Designing a minibinder against a bacterial PIN domain-containing protein

Target sequence: MNVLLDTNILTRWVNPQDRMHTTAVQALKAIRLAGHVCVLVPQNIFEFWAVATRPLQANGLGLSTEESVLEVDRLALPLFKILLDERGILAQWRKLVEDHQVQGKPTHDARLVAAMLRHRITHLLTFNTGDFTRYTEITIVHPDDVVSGMALGPTGP

Starting binder sequence: SVKEELEKMLPLIDKYVKEDNPKGAIKVAFDALDFQRKNSGDKSPEAFKIFKKIVKELGKLLSPYA

Backbone model:
């Protein structure tokens, strides 16, 4: 099955100093070994670049643009599947923000859910599960539940 | 060296691809990626080329319609 990765999976996967780094790596490996596909959309790449190049003191990764290119190049390798945006995302996003009365910064999370719905992706891997509970159309998965074997187990035999 | 360790992984992923063994190929690809990132101070162009080749082999197995 296709599993969309929230951007916070990528930022922790790239940074060995993050407390959740090992969990992010183990979850990604377990998802792939179970026969699932780790999916990204352009929003993930744009948000990753913004965090990657932001200074450490501003909660970024403090990477140079050259270092950030190398990390984005790793995301373009066949370990991940990148699905490009399509024309229907704006209309889907508008429906979500109207239906759920979404305000402020959470509108960016609603855009990610809109992309999922347009691509018929039902599962989101994120460390910030509370940010997505309002979207009952999707299943929200925490990396800890993947690593423990409670979620996203192997697809039959 | 990074190049030498990555070179050892090429025949292994080739074997798993030939055997149609995606689990083995996925493990080798993740091991190569983790090894290359942890040793990113080694900027040998040959080492990076070998790493890219390893992950491309995985793509042959996982994306027959890519």
């Amino acid at each position: 099955m296709n599993v969309l990765l929230d951007t916070n999976i990528l930022t922790r996967w790239v940074n060995p100093q993050d407390r959740m780094h090992t969990t992010a790596v183990q979850a990604l490996k377990a998802i792939r070994l179970a026969g699932h596909v780790c999916v990204l959309v352009p929003q993930n790449i744009f948000e990753f670049w913004a965090v990657a190049t932001r200074p450490l003191q501003a909660n970024g990764l403090g990477l140079s643009t050259e270092e950030s290119v190398l990390e984005v190049d790793r995301l373009a390798l066949p370990l991940f599947k990148i699905l490009l945006d399509e024309r229907g995302i704006l209309a889907q996003w508008r429906k979500l923000v109207e239906d759920h009365q979404v305000q402020g910064k959470p509108t960016h999370d609603a855009r990610l859910v809109a992309a999922m719905l347009r691509h018929r992706i039902t599962h989101l891997l994120t460390f910030n599960t509370g940010d997505f509970t309002r979207y009952t159309e999707i299943t929200i998965v925490h990396p800890d539940d993947v690593v423990s074997g409670m979620a996203l187990g192997p697809t039959g035999p | 060296s990074v190049k030498e360790e990555l070179e050892k992984m090429l025949p292994l992923i080739d074997k798993y691809v030939k055997e149609d063994n995606p689990k083995g190929a996925i493990k080798v690809a993740f091991d190569a990626l983790d090894f290359q990132r942890k040793n990113s101070g080694d900027k040998s162009p040959e080492a990076f080329k070998i790493f890219k080749k390893i992950v491309k082999e995985l793509g042959k197995l996982l994306s027959p319609y890519a």

Every structure and outcome here is a computational prediction, untested by experiment.

Problem. The starting binder is our template. What happens with Ile26Phe, in its second helix?

Solution. The swap is computed to be unfavorable. Ile26 rests against target Arg32 and Leu33, whereas the candidate cannot be placed reliably on the target. The ring may be too bulky here.

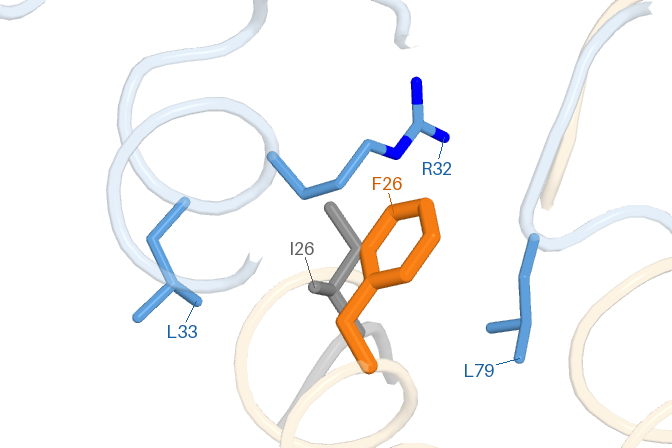
Ile26Phe beside target Arg32, Leu33 and Leu79, with the old side chain gray, the new one orange and target residues blue. The close-ups each come from a single predicted structure, whose polar contacts are dashed; only those that persist from model to model count as bonds in the text.

Problem. What about Phe30Ile with Gln36Tyr, on the same helix?

Solution. This pair is computed to be unfavorable. Phe30 lies against target Leu28, Lys29, Arg32 and Leu79, and Gln36 hydrogen-bonds to target Arg74. The candidate's placement is uncertain, and it cannot tell us which swap is responsible.

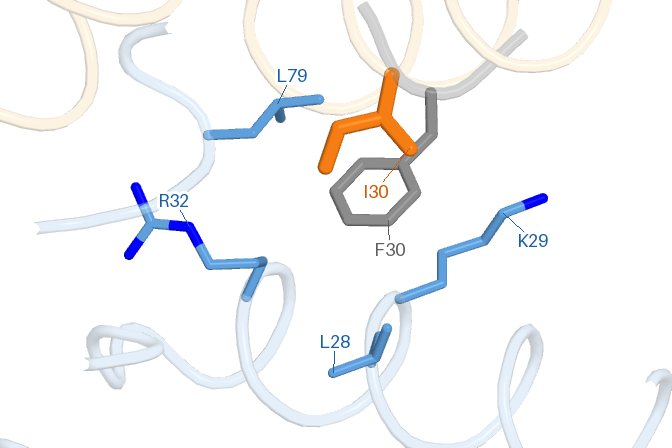
Phe30Ile, overlaid on the template's pose, with target Leu28, Lys29, Arg32 and Leu79.

Problem. How does Lys23Asn, early in the second helix, fare?

Solution. It is computed to be neutral, so the template stays. Both side chains touch target Leu33, which suggests that this contact does not need lysine's charge or length.

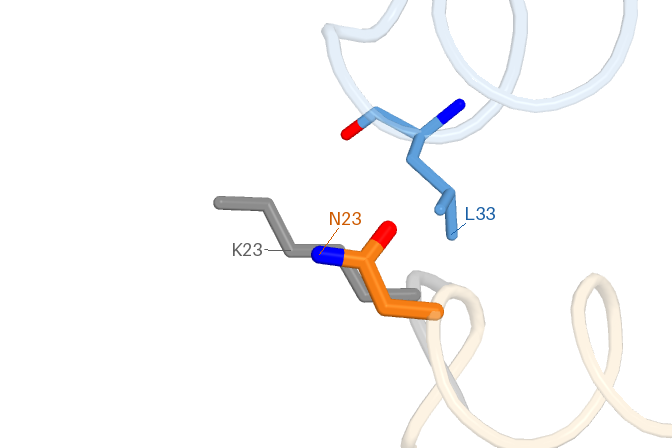
Lys23Asn beside target Leu33.

Problem. What does Phe30Ile do alone?

Solution. Alone, it is computed to be unfavorable, and no dependable binding arrangement emerges. Isoleucine is hydrophobic, but probably cannot span the target patch from Leu28 to Leu79 as the ring does.

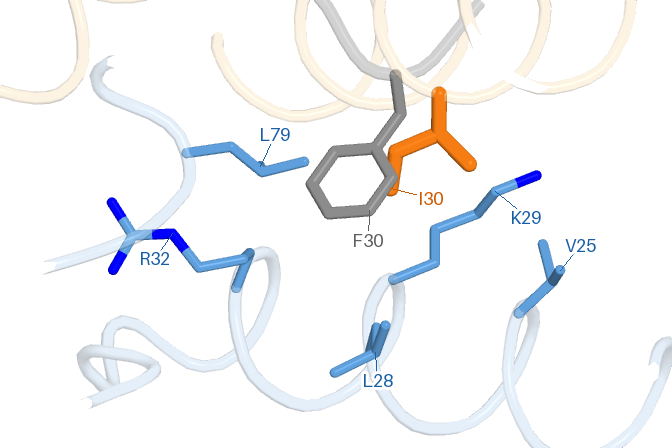
Phe30Ile among target Val25, Leu28, Lys29, Arg32 and Leu79.

Problem. And a polar side chain there, Phe30Gln?

Solution. Glutamine is computed to be unfavorable too, again leaving the pose in doubt. An amide is presumably a poor partner for the target leucines that Phe30 covers.

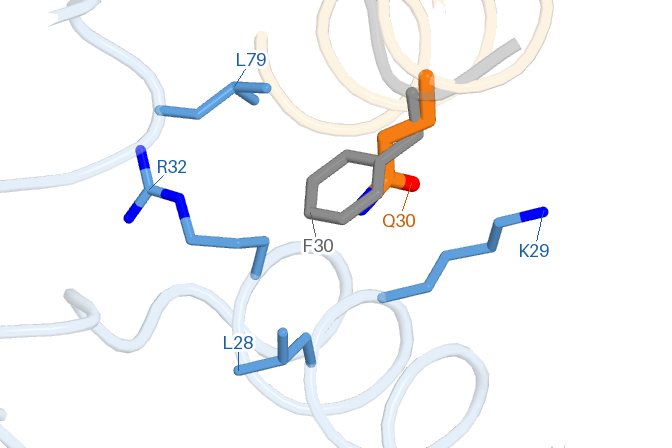
Phe30Gln, overlaid on the template's pose, with target Leu28, Lys29, Arg32 and Leu79.

Problem. What follows from adding a negative charge with Gln36Asp?

Solution. The effect is computed to be neutral, and Gln36 stays. The hydrogen bond to target Arg74 becomes a salt bridge, while binder Phe48 gains packing against that arginine and binder Arg37 loses it. Pairing charges need not bring a net gain, since both must shed water.

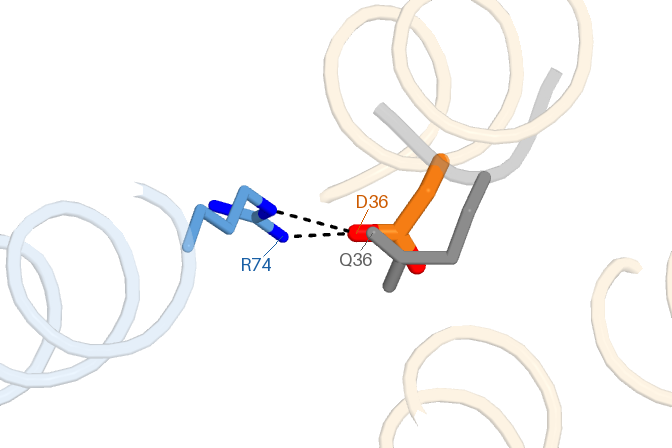
Gln36Asp beside target Arg74.

Problem. One residue along, what does Arg37His do?

Solution. It is computed to be favorable, and this candidate becomes the template. Arg37 touches target Trp13 and Val14 and forms a salt bridge with Glu71, but sits near the target's positive Arg74. His37 keeps the Trp13 and Val14 contacts, adds target Pro16 and hydrogen-bonds to Glu71. Relief of charge repulsion is a plausible reason, though binder Asp34 also gains a hydrogen bond to target His21.

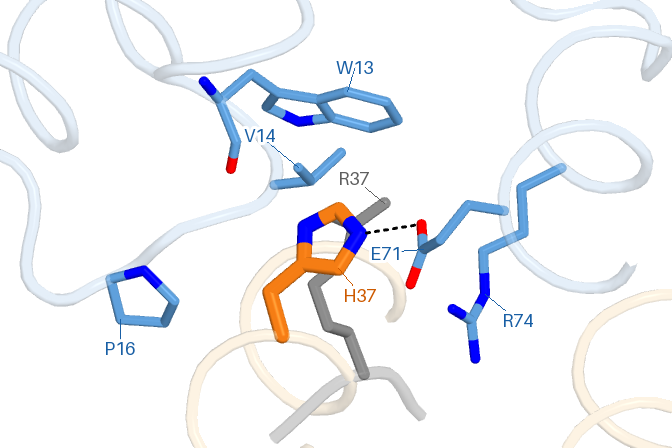
Arg37His among target Trp13, Val14, Pro16, Glu71 and Arg74.

Problem. What if Lys27Glu reverses a charge on the second helix?

Solution. The reversal is computed to be favorable and joins His37 in the template. Lys27 has no lasting target contact, whereas Glu27 lies against target Lys29 in a salt bridge, so attraction probably replaces a mismatch of charge. Elsewhere, binder Lys43 reaches target Leu70, and binder Phe48 and Lys52 reach target Leu77, while some packing against target Leu79 and Pro16 goes.

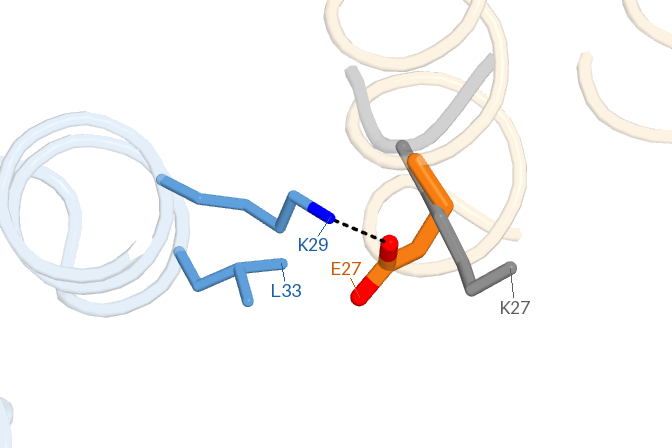
Lys27Glu with target Lys29 and Leu33.

Problem. How does this template take Gln36Met?

Solution. The swap is computed to be unfavorable. Methionine still leans on target Arg74 but gives up glutamine's hydrogen bond, and the recently gained contacts with target Leu70 and Leu77 disappear. Either loss could contribute.

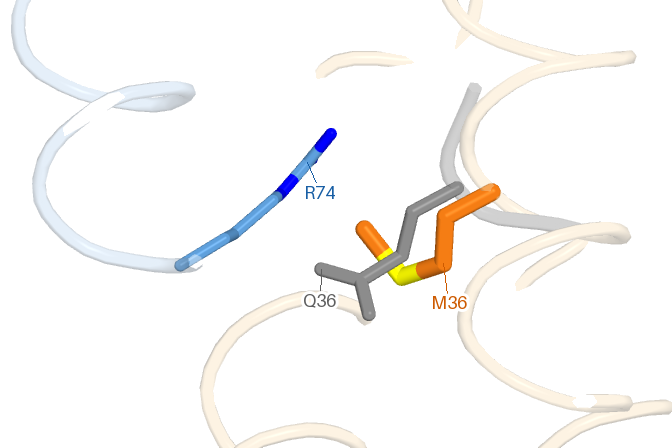
Gln36Met beside target Arg74.

Problem. What happens when Ile26Phe accompanies Gln36Met?

Solution. Together they are computed to be strongly unfavorable. The swaps alter the partners of target Arg32, Leu33 and Arg74 at once, and the resulting complex is too uncertain for its contacts to explain the decline.

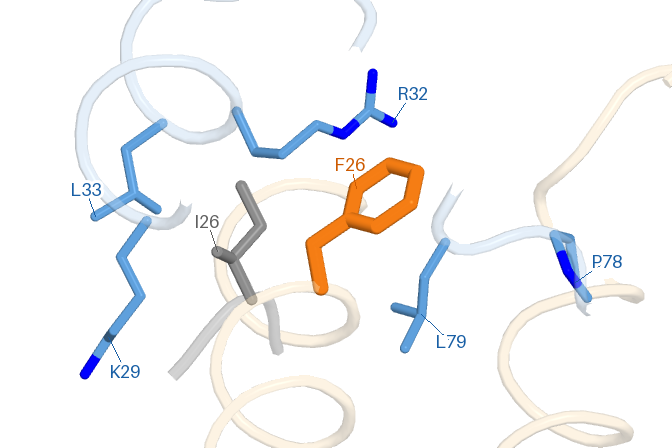
Ile26Phe in the double swap, with target Lys29, Arg32, Leu33, Pro78 and Leu79.

Problem. And Ile26Phe alone on the present template?

Solution. It is computed to be unfavorable, though less so than the pair. Phe26 keeps target Arg32 but trades target Leu33 for Leu79, and distant contacts with target Leu70 and Leu77 are lost. The larger side chain may disturb how the binder sits.

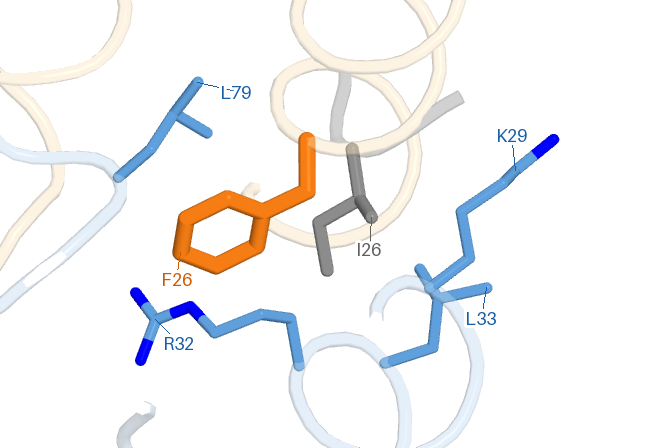
Ile26Phe with target Lys29, Arg32, Leu33 and Leu79.

Problem. What does an aromatic ring do in Glu27Trp?

Solution. This candidate is computed to be unfavorable. Trp27 covers target Lys29 and Leu33, but the salt bridge to Lys29 goes, as do contacts elsewhere with target Leu70 and Leu77. The added packing apparently cannot compensate.

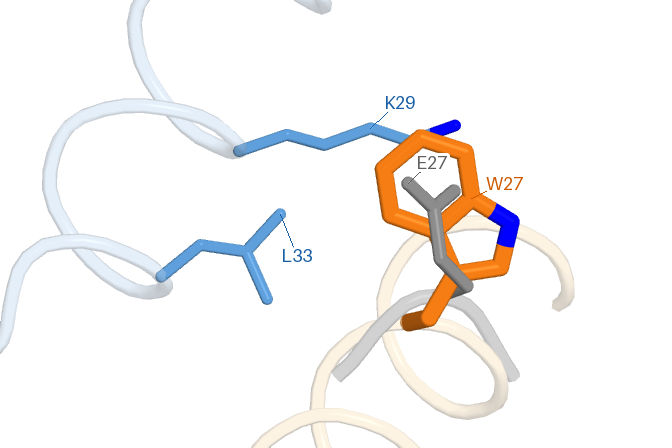
Glu27Trp with target Lys29 and Leu33.

Problem. With His37 and Glu27 in the binder, how does Gln36Asp fare?

Solution. Here it is computed to be unfavorable. Asp36 again forms a salt bridge with target Arg74, but lacks the packing that Gln36 now makes there, and binder Lys43 and Phe48 lose target contacts. A swap's effect can depend on its template.

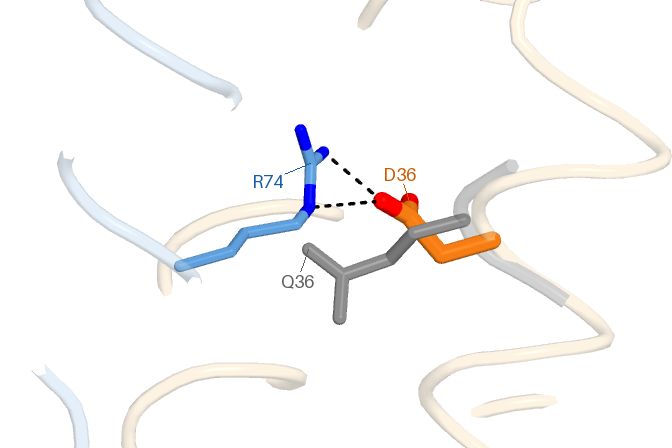
Gln36Asp next to target Arg74.

Problem. What comes of Lys23Ser with Asp34Gln, both in the second helix?

Solution. The pair is computed to be neutral and is not carried forward. Ser23 only grazes target Leu33, where lysine rests, and Gln34 exchanges the hydrogen bond to target His21 for contact with target Val25. The changes may each matter little, or they may cancel.

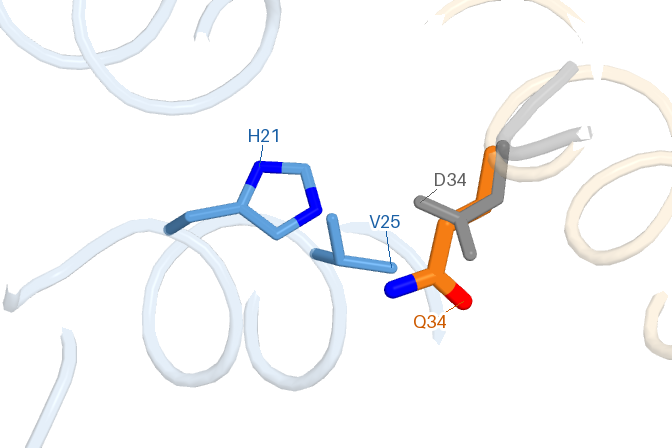
Asp34Gln with target His21 and Val25.

Problem. What about Phe30Trp with Ala66Tyr, in the binder's terminal loop?

Solution. The combination is computed to be unfavorable. Trp30 keeps phenylalanine's partners and adds target Trp13 and Phe80, while residue 66 goes from brushing target Lys81 to brushing Pro78. Binder Lys43 loses target Leu70. These contacts do not clearly explain the result, and neither swap can be blamed alone.

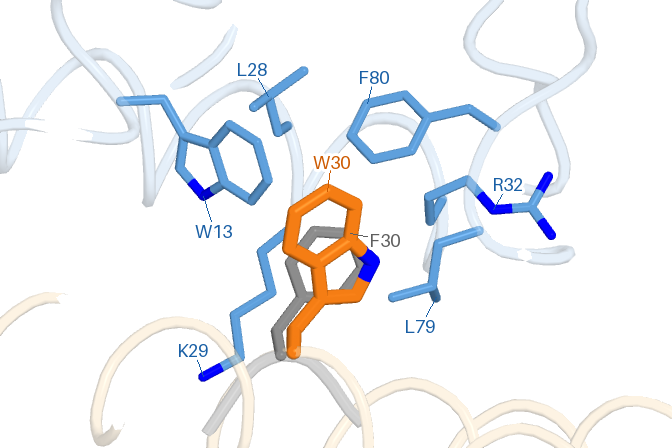
Phe30Trp among target Trp13, Leu28, Lys29, Arg32, Leu79 and Phe80.

Problem. What happens when Gln36Met comes with Phe51Tyr, in the third helix?

Solution. The pair is computed to be strongly favorable, and both swaps enter the template. The binder shifts on the target. Met36 lies against target Arg74 without the hydrogen bond, and Tyr51 meets target Leu70, whereas Phe51 touches Arg74 and Leu77. Binder Ile26 and Ala29 gain target Leu79. Since Gln36Met alone is unfavorable on the same template, Tyr51 appears important, perhaps through the new pose. Whether it needs Met36 is untested.

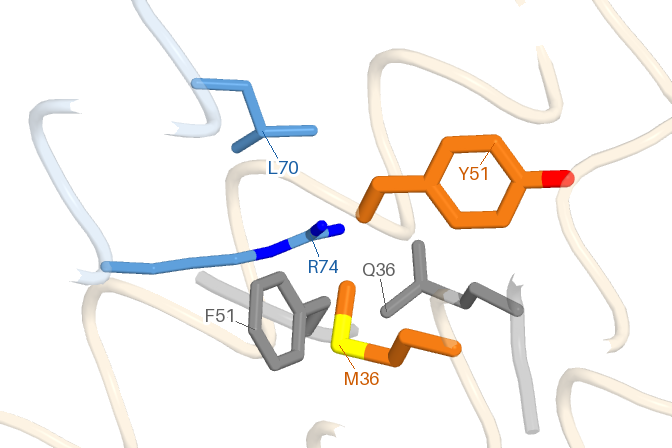
Phe51Tyr and Gln36Met with target Leu70 and Arg74, the old binder overlaid on the new pose.

Problem. With Tyr51 in the binder, what does Met36Asp do?

Solution. It is computed to be strongly unfavorable, so Met36 stays. A salt bridge replaces the packing against target Arg74, and the binder moves again. Its Ile26 and Ala29 leave target Leu79, and its Asp31 loses a salt bridge to target Lys29. The local charge pair seems to come at the expense of the wider fit.

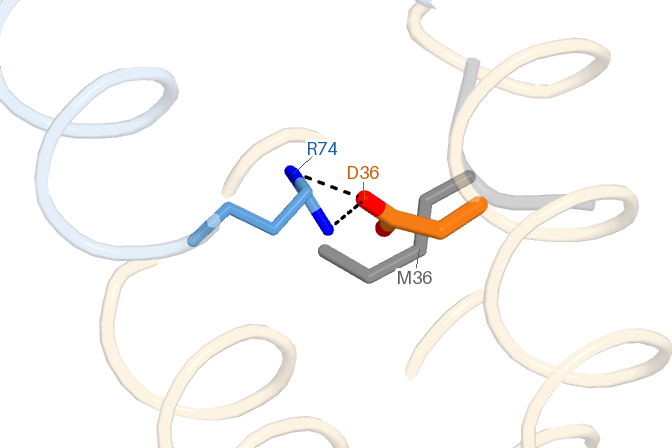
Met36Asp beside target Arg74.

The best design overall carries Lys27Glu, Gln36Met, Arg37His and Phe51Tyr. It is computed to be far more favorable than the start, with a confidently predicted interface.

Final binder sequence: SVKEELEKMLPLIDKYVKEDNPKGAIEVAFDALDFMHKNSGDKSPEAFKIYKKIVKELGKLLSPYA

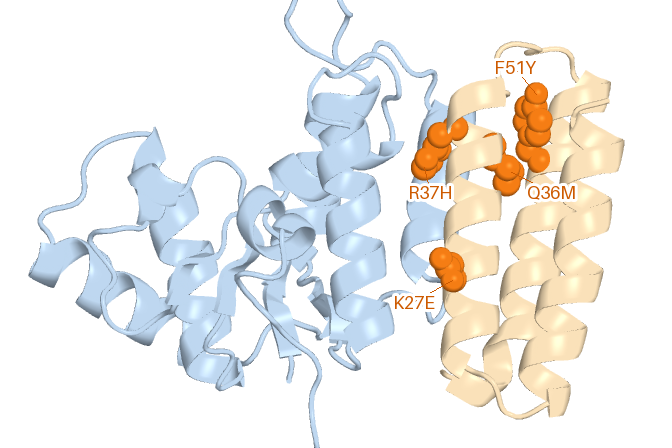
The final complex, with the target pale blue, the binder pale orange and the side chains that differ from the start as orange spheres.

What, then, does this target want? Along the binder's second helix, the predictions favor a compact hydrophobic Ile26 and an aromatic Phe30 against target Arg32 and Leu79. They favor an acid at binder position 27, which joins Asp31 in pairing with target Lys29. At position 37 they prefer histidine, which rests on target Trp13, Val14 and Pro16 and hydrogen-bonds to Glu71 and Arg74. They favor Met36 when Tyr51 accompanies it, in a pose where binder Phe48, Tyr51, Val55, Leu58 and Leu62 line the target surface from Glu66 to Leu79.

The predictions argue against phenylalanine at binder position 26, tryptophan at 27, isoleucine or glutamine at 30, and positive side chains at 27 and 37, near target Lys29 and Arg74. Aspartate at 36 forms its salt bridge every time yet never improves the design, so a contact is best judged together with what happens across the rest of the interface.